# Designing a minibinder against gas vesicle protein K

An arginine stands out on gas vesicle protein K from Halobacteria, placing a positive charge at one end of a helical site rich in leucine, valine and isoleucine. The structures and outcomes described here are all computed, so binding is a model's prediction and never a measurement.

The target sequence, possibly one domain of the protein, is: MELTVDDENDIQSGLTSLVVTVVELLVEALEREAVRRMESGDLSNEEIERLGQQLHRLELELERLKTEQQIEDDVDSFRGQLDDIIDDALRNIVDEEGVG

The starting design, an 89-residue minibinder, is: SEEEVVEFMEEFFVEFARSGGFSVEMVVLVARLLLSQGSPYAELALPLLQFAISLLEASDDEEDAEDAKRLERELEEVEEIEEEEEEAQ

Modelled complex:
């Protein structure tokens, strides 16, 4: 197997994929919060439309970025790993009963 | 360095879990990381900030309004950086 990979490109690609994965998680969190606020009835129709358009644009740009940079598989892999870490962090926070 | 990445990931996950997945600190960190990656990743910083600002401004919560102002300052920095890059070309 030929490895034409130089160290700097691999490190940069890995870090970039992590950043994009974190962006994806953040966008999903923003989406959940936006939906929650829309369901609460606190948002005007204008705010709902604005948020929907901005979210859609952001999701399209994110998907384009993942496809154009060929990092979809890396992002999916990191996402699975991060989901496990997040689950562990949530469990630790819930399981802590107060003063450490 | 590995320690910086681990600390970033821990801070991100704790804040993610605490906030239900949304935090101004996370938005700022992610936006600045995107900018540091350059094109085409940096181009996500603007739409990310715009959406987060709109979401925070759509709230009656005073903390969200303060957070929106913090993000607006970040947005101005992004626009200033884009102007500088265009002038350098």
């Amino acid at each position: 197997m030929e490895l034409t990979v130089d160290d700097e490109n691999d490190i940069q690609s890995g870090l970039t994929s992590l950043v994009v994965t974190v962006v994806e998680l953040l966008v999903e969190a923003l989406e959940r919060e936006a939906v929650r606020r829309m369901e609460s009835g606190d948002l005007s129709n204008e705010e709902i439309e604005r948020l929907g358009q901005q979210l859609h644009r952001l999701e399209l740009e994110l998907e384009r970025l993942k496809t154009e940079q060929q990092i979809e598989d890396d992002v999916d892999s990191f996402r699975g790993q991060l989901d496990d870490i997040i689950d562990d962090a949530l469990r630790n926070i819930v399981d802590e009963e107060g003063v450490g | 360095s590995e320690e910086e990445v681990v600390e970033f990931m821990e801070e991100f996950f704790v804040e993610f879990a605490r906030s239900g997945g949304f935090s101004v600190e996370m938005v700022v960190l992610v936006a600045r990381l995107l900018l540091s990656q350059g094109s085409p990743y940096a181009e996500l910083a603007l739409p990310l900030l715009q959406f987060a600002i709109s979401l925070l401004e759509a709230s009656d919560d005073e903390e969200d309004a303060e957070d929106a102002k913090r993000l607006e300052r970040e947005l101005e920095e992004v626009e200033e950086i884009e102007e500088e890059e265009e002038e350098a070309q």

The binder's first helix lays phenylalanines against the target's Val22, Leu25, Leu82 and Ile86, while its second covers Val19, Val23 and Leu26. Its third runs from the target's Gln69 past Leu58 to that arginine, Arg37, which forms a salt bridge with binder Asp64. A script chooses the substitutions, and each variant is built on and compared with the incumbent, the best design so far.

## The first and third helices

F16M, A52I and L55H together are predicted to be very harmful. In the incumbent, binder Phe16 rests on the target's Leu25, Ala29 and Ile86, binder Ala52 grazes target Leu30, and binder Leu55 lies against the target's Glu33, Ala34, Arg37 and Leu51. The variant cannot be placed reliably on the target, leaving no new contacts to interpret. Crowding at 52 or a polar ring at 55 might be responsible.

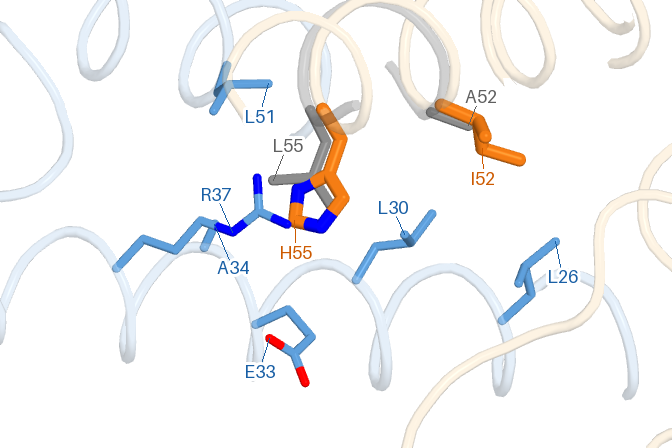
L55H and A52I near target Leu30, Glu33, Ala34 and Arg37, with old side chains gray, new ones orange and target residues blue. Each close-up shows one of several predicted models, with close polar atoms joined by dashes; the text counts only contacts that most of the models share.

With F12L, L48Y and F51V, predicted affinity is lower. Binder Leu12 keeps target Val22 but no longer reaches Leu25, and binder Val51 gives up the target's Leu51 and Leu58. Binder Tyr48 meets target Leu26 and Leu58 as leucine does, though it brings a hydroxyl to a greasy surface. Thinner packing is a plausible cause, and the starting design remains the incumbent.

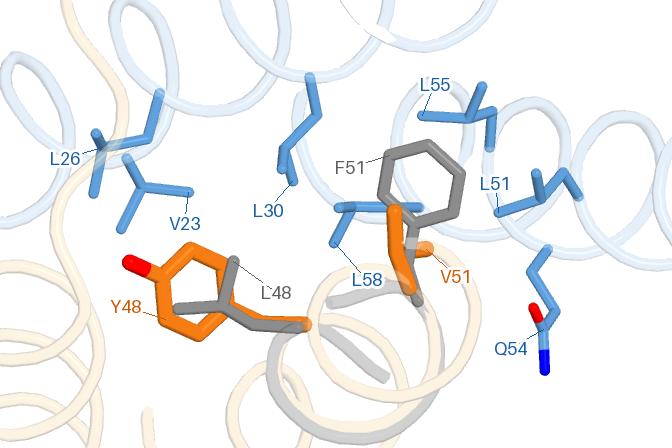
F51V and L48Y beside target Leu26, Leu30, Leu51, Leu55 and Leu58.

The combination of F13L, F51L and L55I is predicted to be harmless, but is not adopted. Binder Leu13 holds target Ile86 and releases Leu82. Binder Ile55 trades target Leu51 for Leu30, keeping the backbone hydrogen bond to Arg37. Binder Leu51 retains the target's Leu30, Gln54 and Leu55, just as valine does, so that position's contacts alone cannot explain the preceding loss.

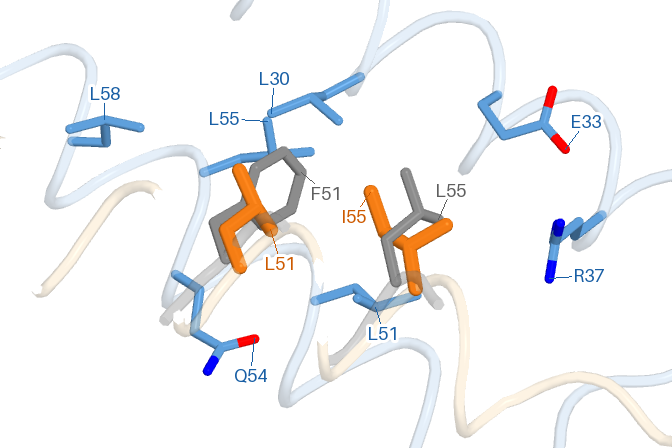
L55I and F51L among target Leu30, Glu33, Arg37, Gln54 and Leu55.

Y41F, Q50E and E62P leave predicted affinity about level, and the incumbent stands. Binder Phe41 keeps tyrosine's packing against the target's Thr16, Val20, Leu65 and Gln69, but lacks its hydrogen bond to Gln69. Binder Glu50 gains a salt bridge to target Arg57, while position 62 has no lasting contact before or after. Either the polar changes offset each other or neither matters much.

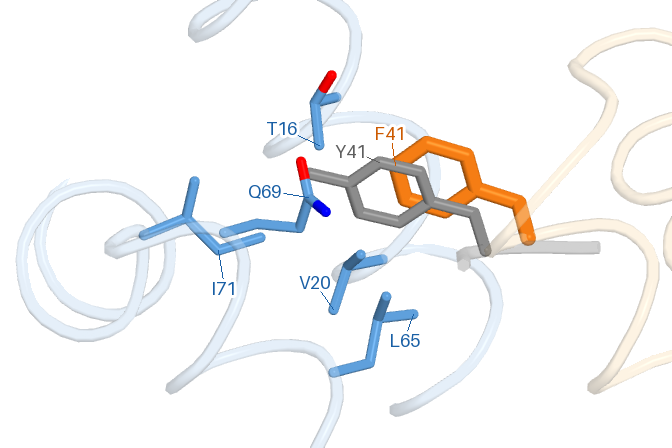
Y41F against target Thr16, Val20, Leu65 and Gln69.

F13A, E43L and F51L are predicted to be helpful, and this variant becomes the incumbent. Binder Ala13 sits against target Ile85 and Ile86, where phenylalanine meets Leu82 and Ile86. Nearby, binder Phe8 gains target Leu18 and binder Met9 gains target Phe78, suggesting that a small side chain lets the helix settle differently. Binder position 43 has no consistent partner in either form, and binder Leu51 again drops the target's Leu51 and Leu58. Since F51L also appears in a neutral variant, the other substitutions are likelier sources of the gain.

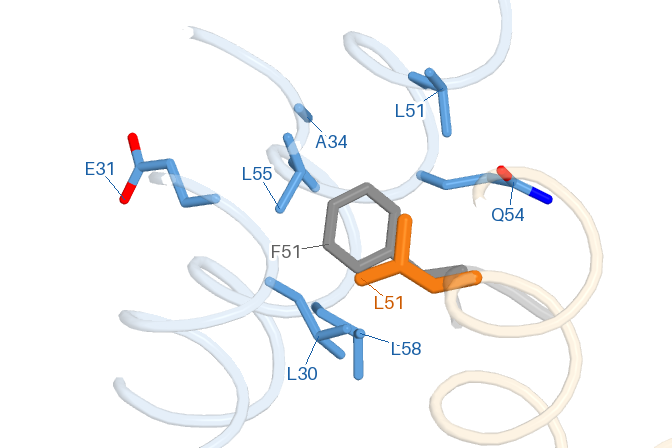
F51L beside target Leu30, Leu51, Gln54, Leu55 and Leu58.

## Around the target's Arg37 and Thr16

Predicted affinity rises with F16Y, L55I and A58T, and all are carried forward. Binder Tyr16 preserves the ring's packing and adds hydrogen bonds to the target's Arg32 and Leu25 backbone. Binder Ile55 keeps target Leu30, Glu33 and Ala34 but leaves Arg37 and Leu51. Binder Thr58 hydrogen bonds to that arginine and packs against target Leu43, whereas alanine touches Glu47. Threonine plausibly suits this edge by offering a hydroxyl to the charge and a methyl to the leucine, though its share of the gain is unknown.

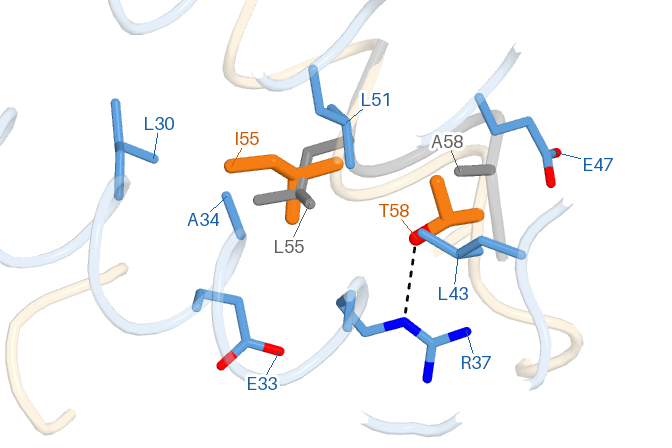
L55I and A58T around target Glu33, Ala34, Arg37, Leu43 and Glu47.

A13L with Q37L is predicted to be harmful and is set aside. Binder Leu13 touches target Leu82 in place of Ile85 and Ile86, and the first helix's contacts with target Leu18 and Phe78 disappear, consistent with a preference for a small residue here. Binder Leu37 still lies near target Thr16 and Val19, but cannot make glutamine's hydrogen bond to the threonine. Either change could account for the decline.

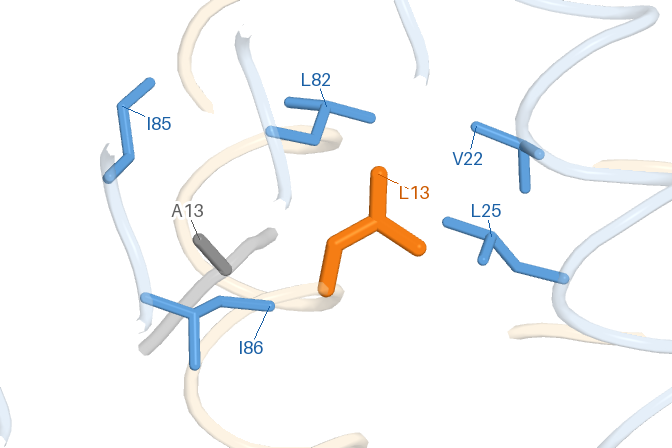
A13L near target Leu82, Ile85 and Ile86.

E2S, P47Y and L48I make no appreciable difference to predicted affinity, so none is kept. Binder position 2 stays clear of the target. Binder Tyr47 extends proline's contact with target Leu58 to Arg57 and Glu61, and binder position 48 switches from target Leu26 to Leu58. Meanwhile binder Pro40 loses target Leu65 and Gln69, so the packing seems to be redistributed without improving.

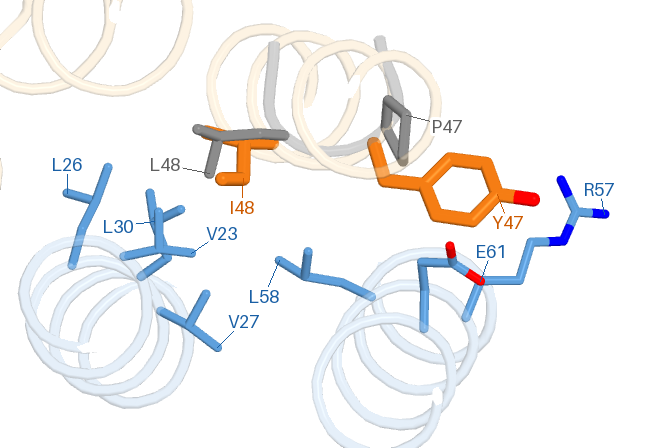
L48I and P47Y near target Leu26, Arg57, Leu58 and Glu61.

The set V6L, Y41F and P47Y is predicted to be harmless, and the incumbent holds. Binder position 6 has no stable contact as valine or leucine, and binder Tyr47 repeats its wider reach, again with Pro40 losing its partners. Binder Phe41 preserves the ring's packing without bonding to target Gln69. Y41F now belongs to two neutral variants, which suggests that the hydroxyl is dispensable.

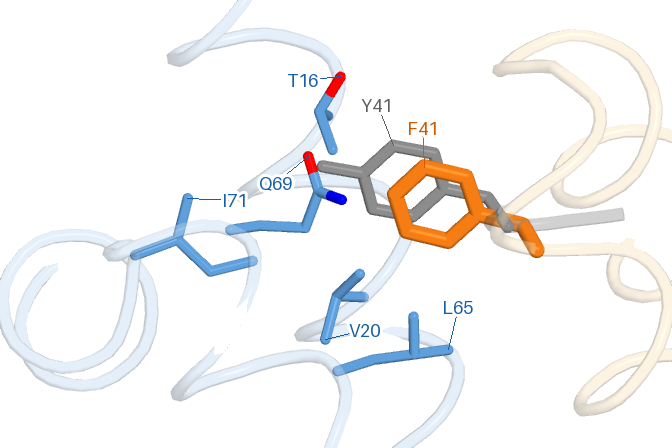
Y41F with target Thr16, Val20, Leu65 and Gln69 around it.

Pairing V30A with Q37L lowers predicted affinity, and the pair is dropped. Binder Val30 covers target Val23 and Leu26, which alanine hardly reaches, probably leaving a hydrophobic gap. Binder Leu37 again replaces the hydrogen bond to target Thr16 with simple packing. Both Q37L variants decline, which points toward glutamine, although neither tests the substitution alone.

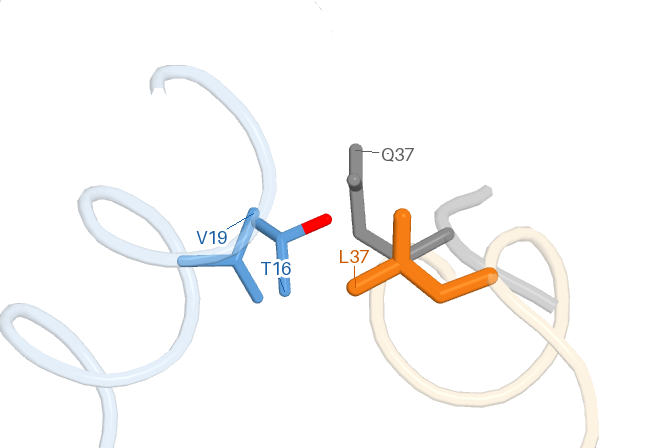
Q37L beside target Thr16 and Val19.

## The leucine-rich middle and its borders

Y16I and P47T are predicted to be helpful, giving a new incumbent. Binder Ile16 abandons tyrosine's hydrogen bonds and its contacts with target Ala29 and Ile86, settling against Leu25 and Leu26. Binder Thr47 touches target Leu58, as proline does. Along the first helix, binder Glu2, Val5 and Met9 gain target Ile11, Leu15 and Val19 respectively, while binder Phe8 loses Leu18 and Val22. A compact aliphatic residue may seat this helix better, or removing proline may ease the third helix. Either way, Tyr16's hydrogen bonds appear unnecessary.

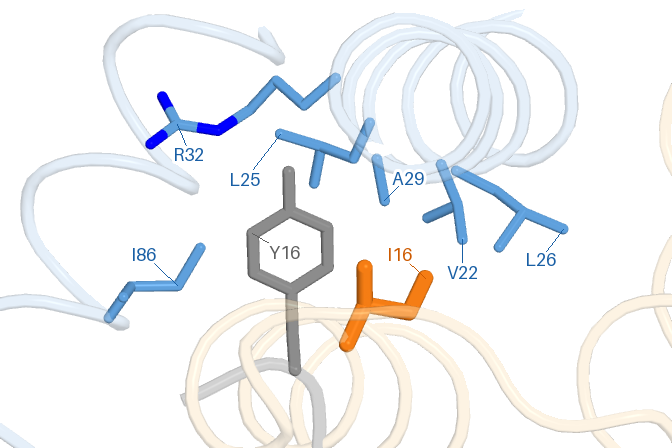
Y16I among target Leu25, Leu26, Ala29, Arg32 and Ile86.

Predicted affinity falls sharply with E10S, F22L and S54T, which are discarded. Binder Glu10 hydrogen bonds to the backbone of target Met1 and leans on Ile85, whereas serine only brushes Leu82 and Ile85. In the binder's loop, Leu22 keeps target Leu30 but loses phenylalanine's contact with Glu33. Binder Thr54 improves on serine's faint contacts by packing against target Leu51 and bonding to Gln54. That apparently cannot offset the shorter side chains and the loss of packing elsewhere on target Leu26, Leu51 and Leu58.

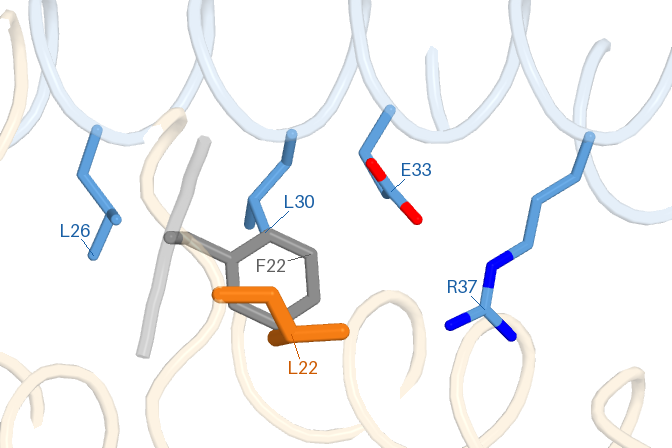
F22L near target Leu26, Leu30, Glu33 and Arg37.

F12Y, I16M and L34F are predicted to be very harmful, leaving the incumbent in place. Binder Tyr12 loses phenylalanine's hold on target Val22, perhaps because its hydroxyl fits poorly there. Binder Met16 matches isoleucine's contacts with target Leu25 and Leu26. Binder Phe34 spreads from target Val23 onto Val19 and Val20, while neighbouring binder Gln37 parts from target Thr16. The added bulk may push that part of the second helix away.

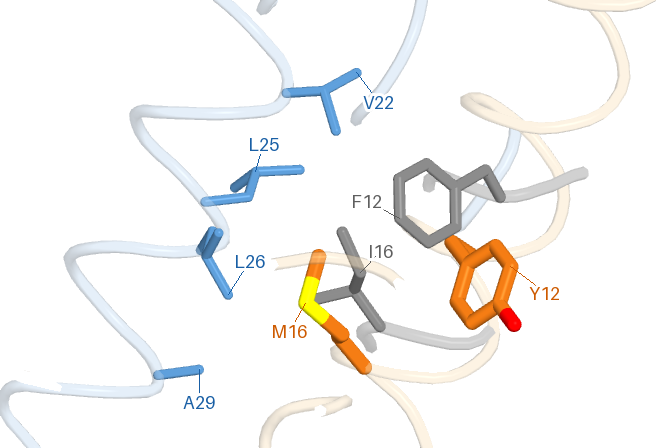
I16M and F12Y by target Val22, Leu25, Leu26 and Ala29.

The variant carrying M9F, L43K and S59Q has lower predicted affinity and is not kept. Binder Phe9 adds target Leu15 to methionine's Leu18, Val19 and Val22, but binder Val5 loses that same leucine. Binder Lys43 touches target Glu61, as leucine does, without forming a salt bridge. Binder Gln59 presses on target Arg37, which serine only skims, and the salt bridge from binder Asp64 disappears. The larger side chains may simply displace useful contacts.

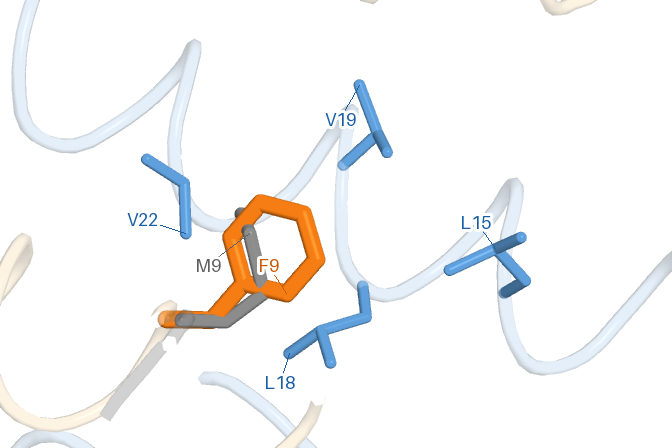
M9F against target Leu15, Leu18, Val19 and Val22.

V6I, L43H and T58A are predicted to be harmful, and the incumbent stays. Binder Val6 packs against target Met1, Leu3 and Leu18, while isoleucine only grazes Leu18. Binder His43 turns a packing contact with target Glu61 into a hydrogen bond. Binder Ala58 keeps target Leu43 but loses Leu51 and the bond to Arg37. This fits the earlier gain that includes A58T, without singling out that position.

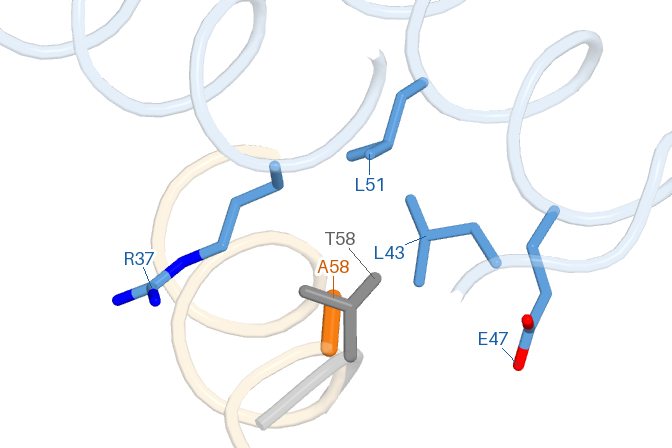
T58A near target Arg37, Leu43, Glu47 and Leu51.

G21D, Q37E and Y41L bring a steep drop in predicted affinity and are rejected. Binder position 21 stays at the fringe near target Ala29, with aspartate also brushing Arg36. Binder Glu37 keeps the hydrogen bond to target Thr16 but loses glutamine's packing on Thr16 and Val19. Binder Leu41 retains target Thr16 and Leu65 but misses Val20 and Gln69. Losing the ring, putting charge beside hydrophobic residues or restricting the glycine loop could each contribute.

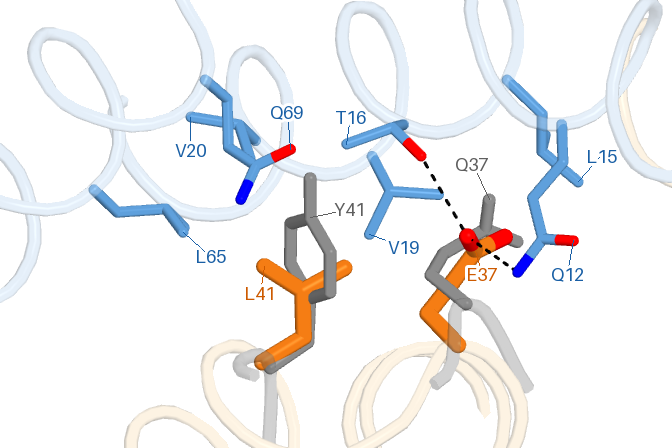
Y41L and Q37E around target Thr16, Val19, Val20, Leu65 and Gln69.

## The complete interface

The best design is the incumbent established by Y16I and P47T. Relative to the start it carries F13A, F16I, E43L, P47T, F51L, L55I and A58T, with much higher predicted affinity and a confidently modelled interface.

Its sequence is: SEEEVVEFMEEFAVEIARSGGFSVEMVVLVARLLLSQGSPYALLALTLLQLAISILETSDDEEDAEDAKRLERELEEVEEIEEEEEEAQ

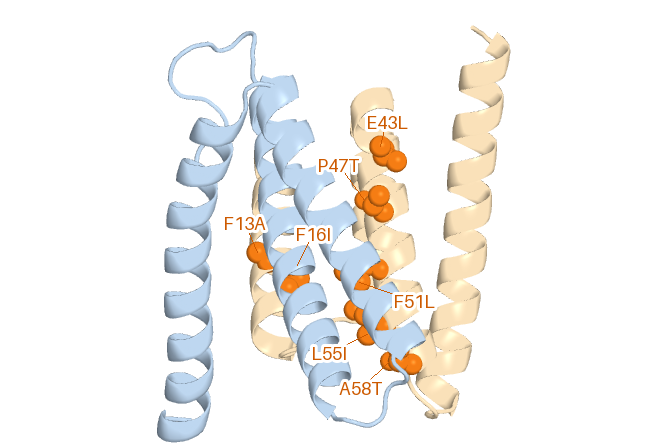
The whole final complex, with the target pale blue, the binder pale orange and side chains that differ from the start as orange spheres.

The predictions favor closely fitted hydrophobic coverage of the target's stretch from Leu15 to Leu30 and of its Leu55, Leu58 and Leu65. Binder Met9, Phe12, Ile16, Phe22, Val30, Leu34, Leu44, Leu48, Leu51 and Ile55 supply much of it. Size appears to matter locally, with alanine favored at binder position 13, a branched aliphatic residue at 16, and an aromatic ring at 41, with or without a hydroxyl.

At the edges, the predictions favor binder Gln37 bonding to target Thr16, binder Glu10 reaching the target's Met1 backbone, and binder Thr58 and Asp64 engaging target Arg37. They argue against trimming binder positions 22 and 30, adding bulk at 9 or 34, and replacing Phe12 or Gln37. Because every variant combines substitutions, each preference for a single position remains an inference.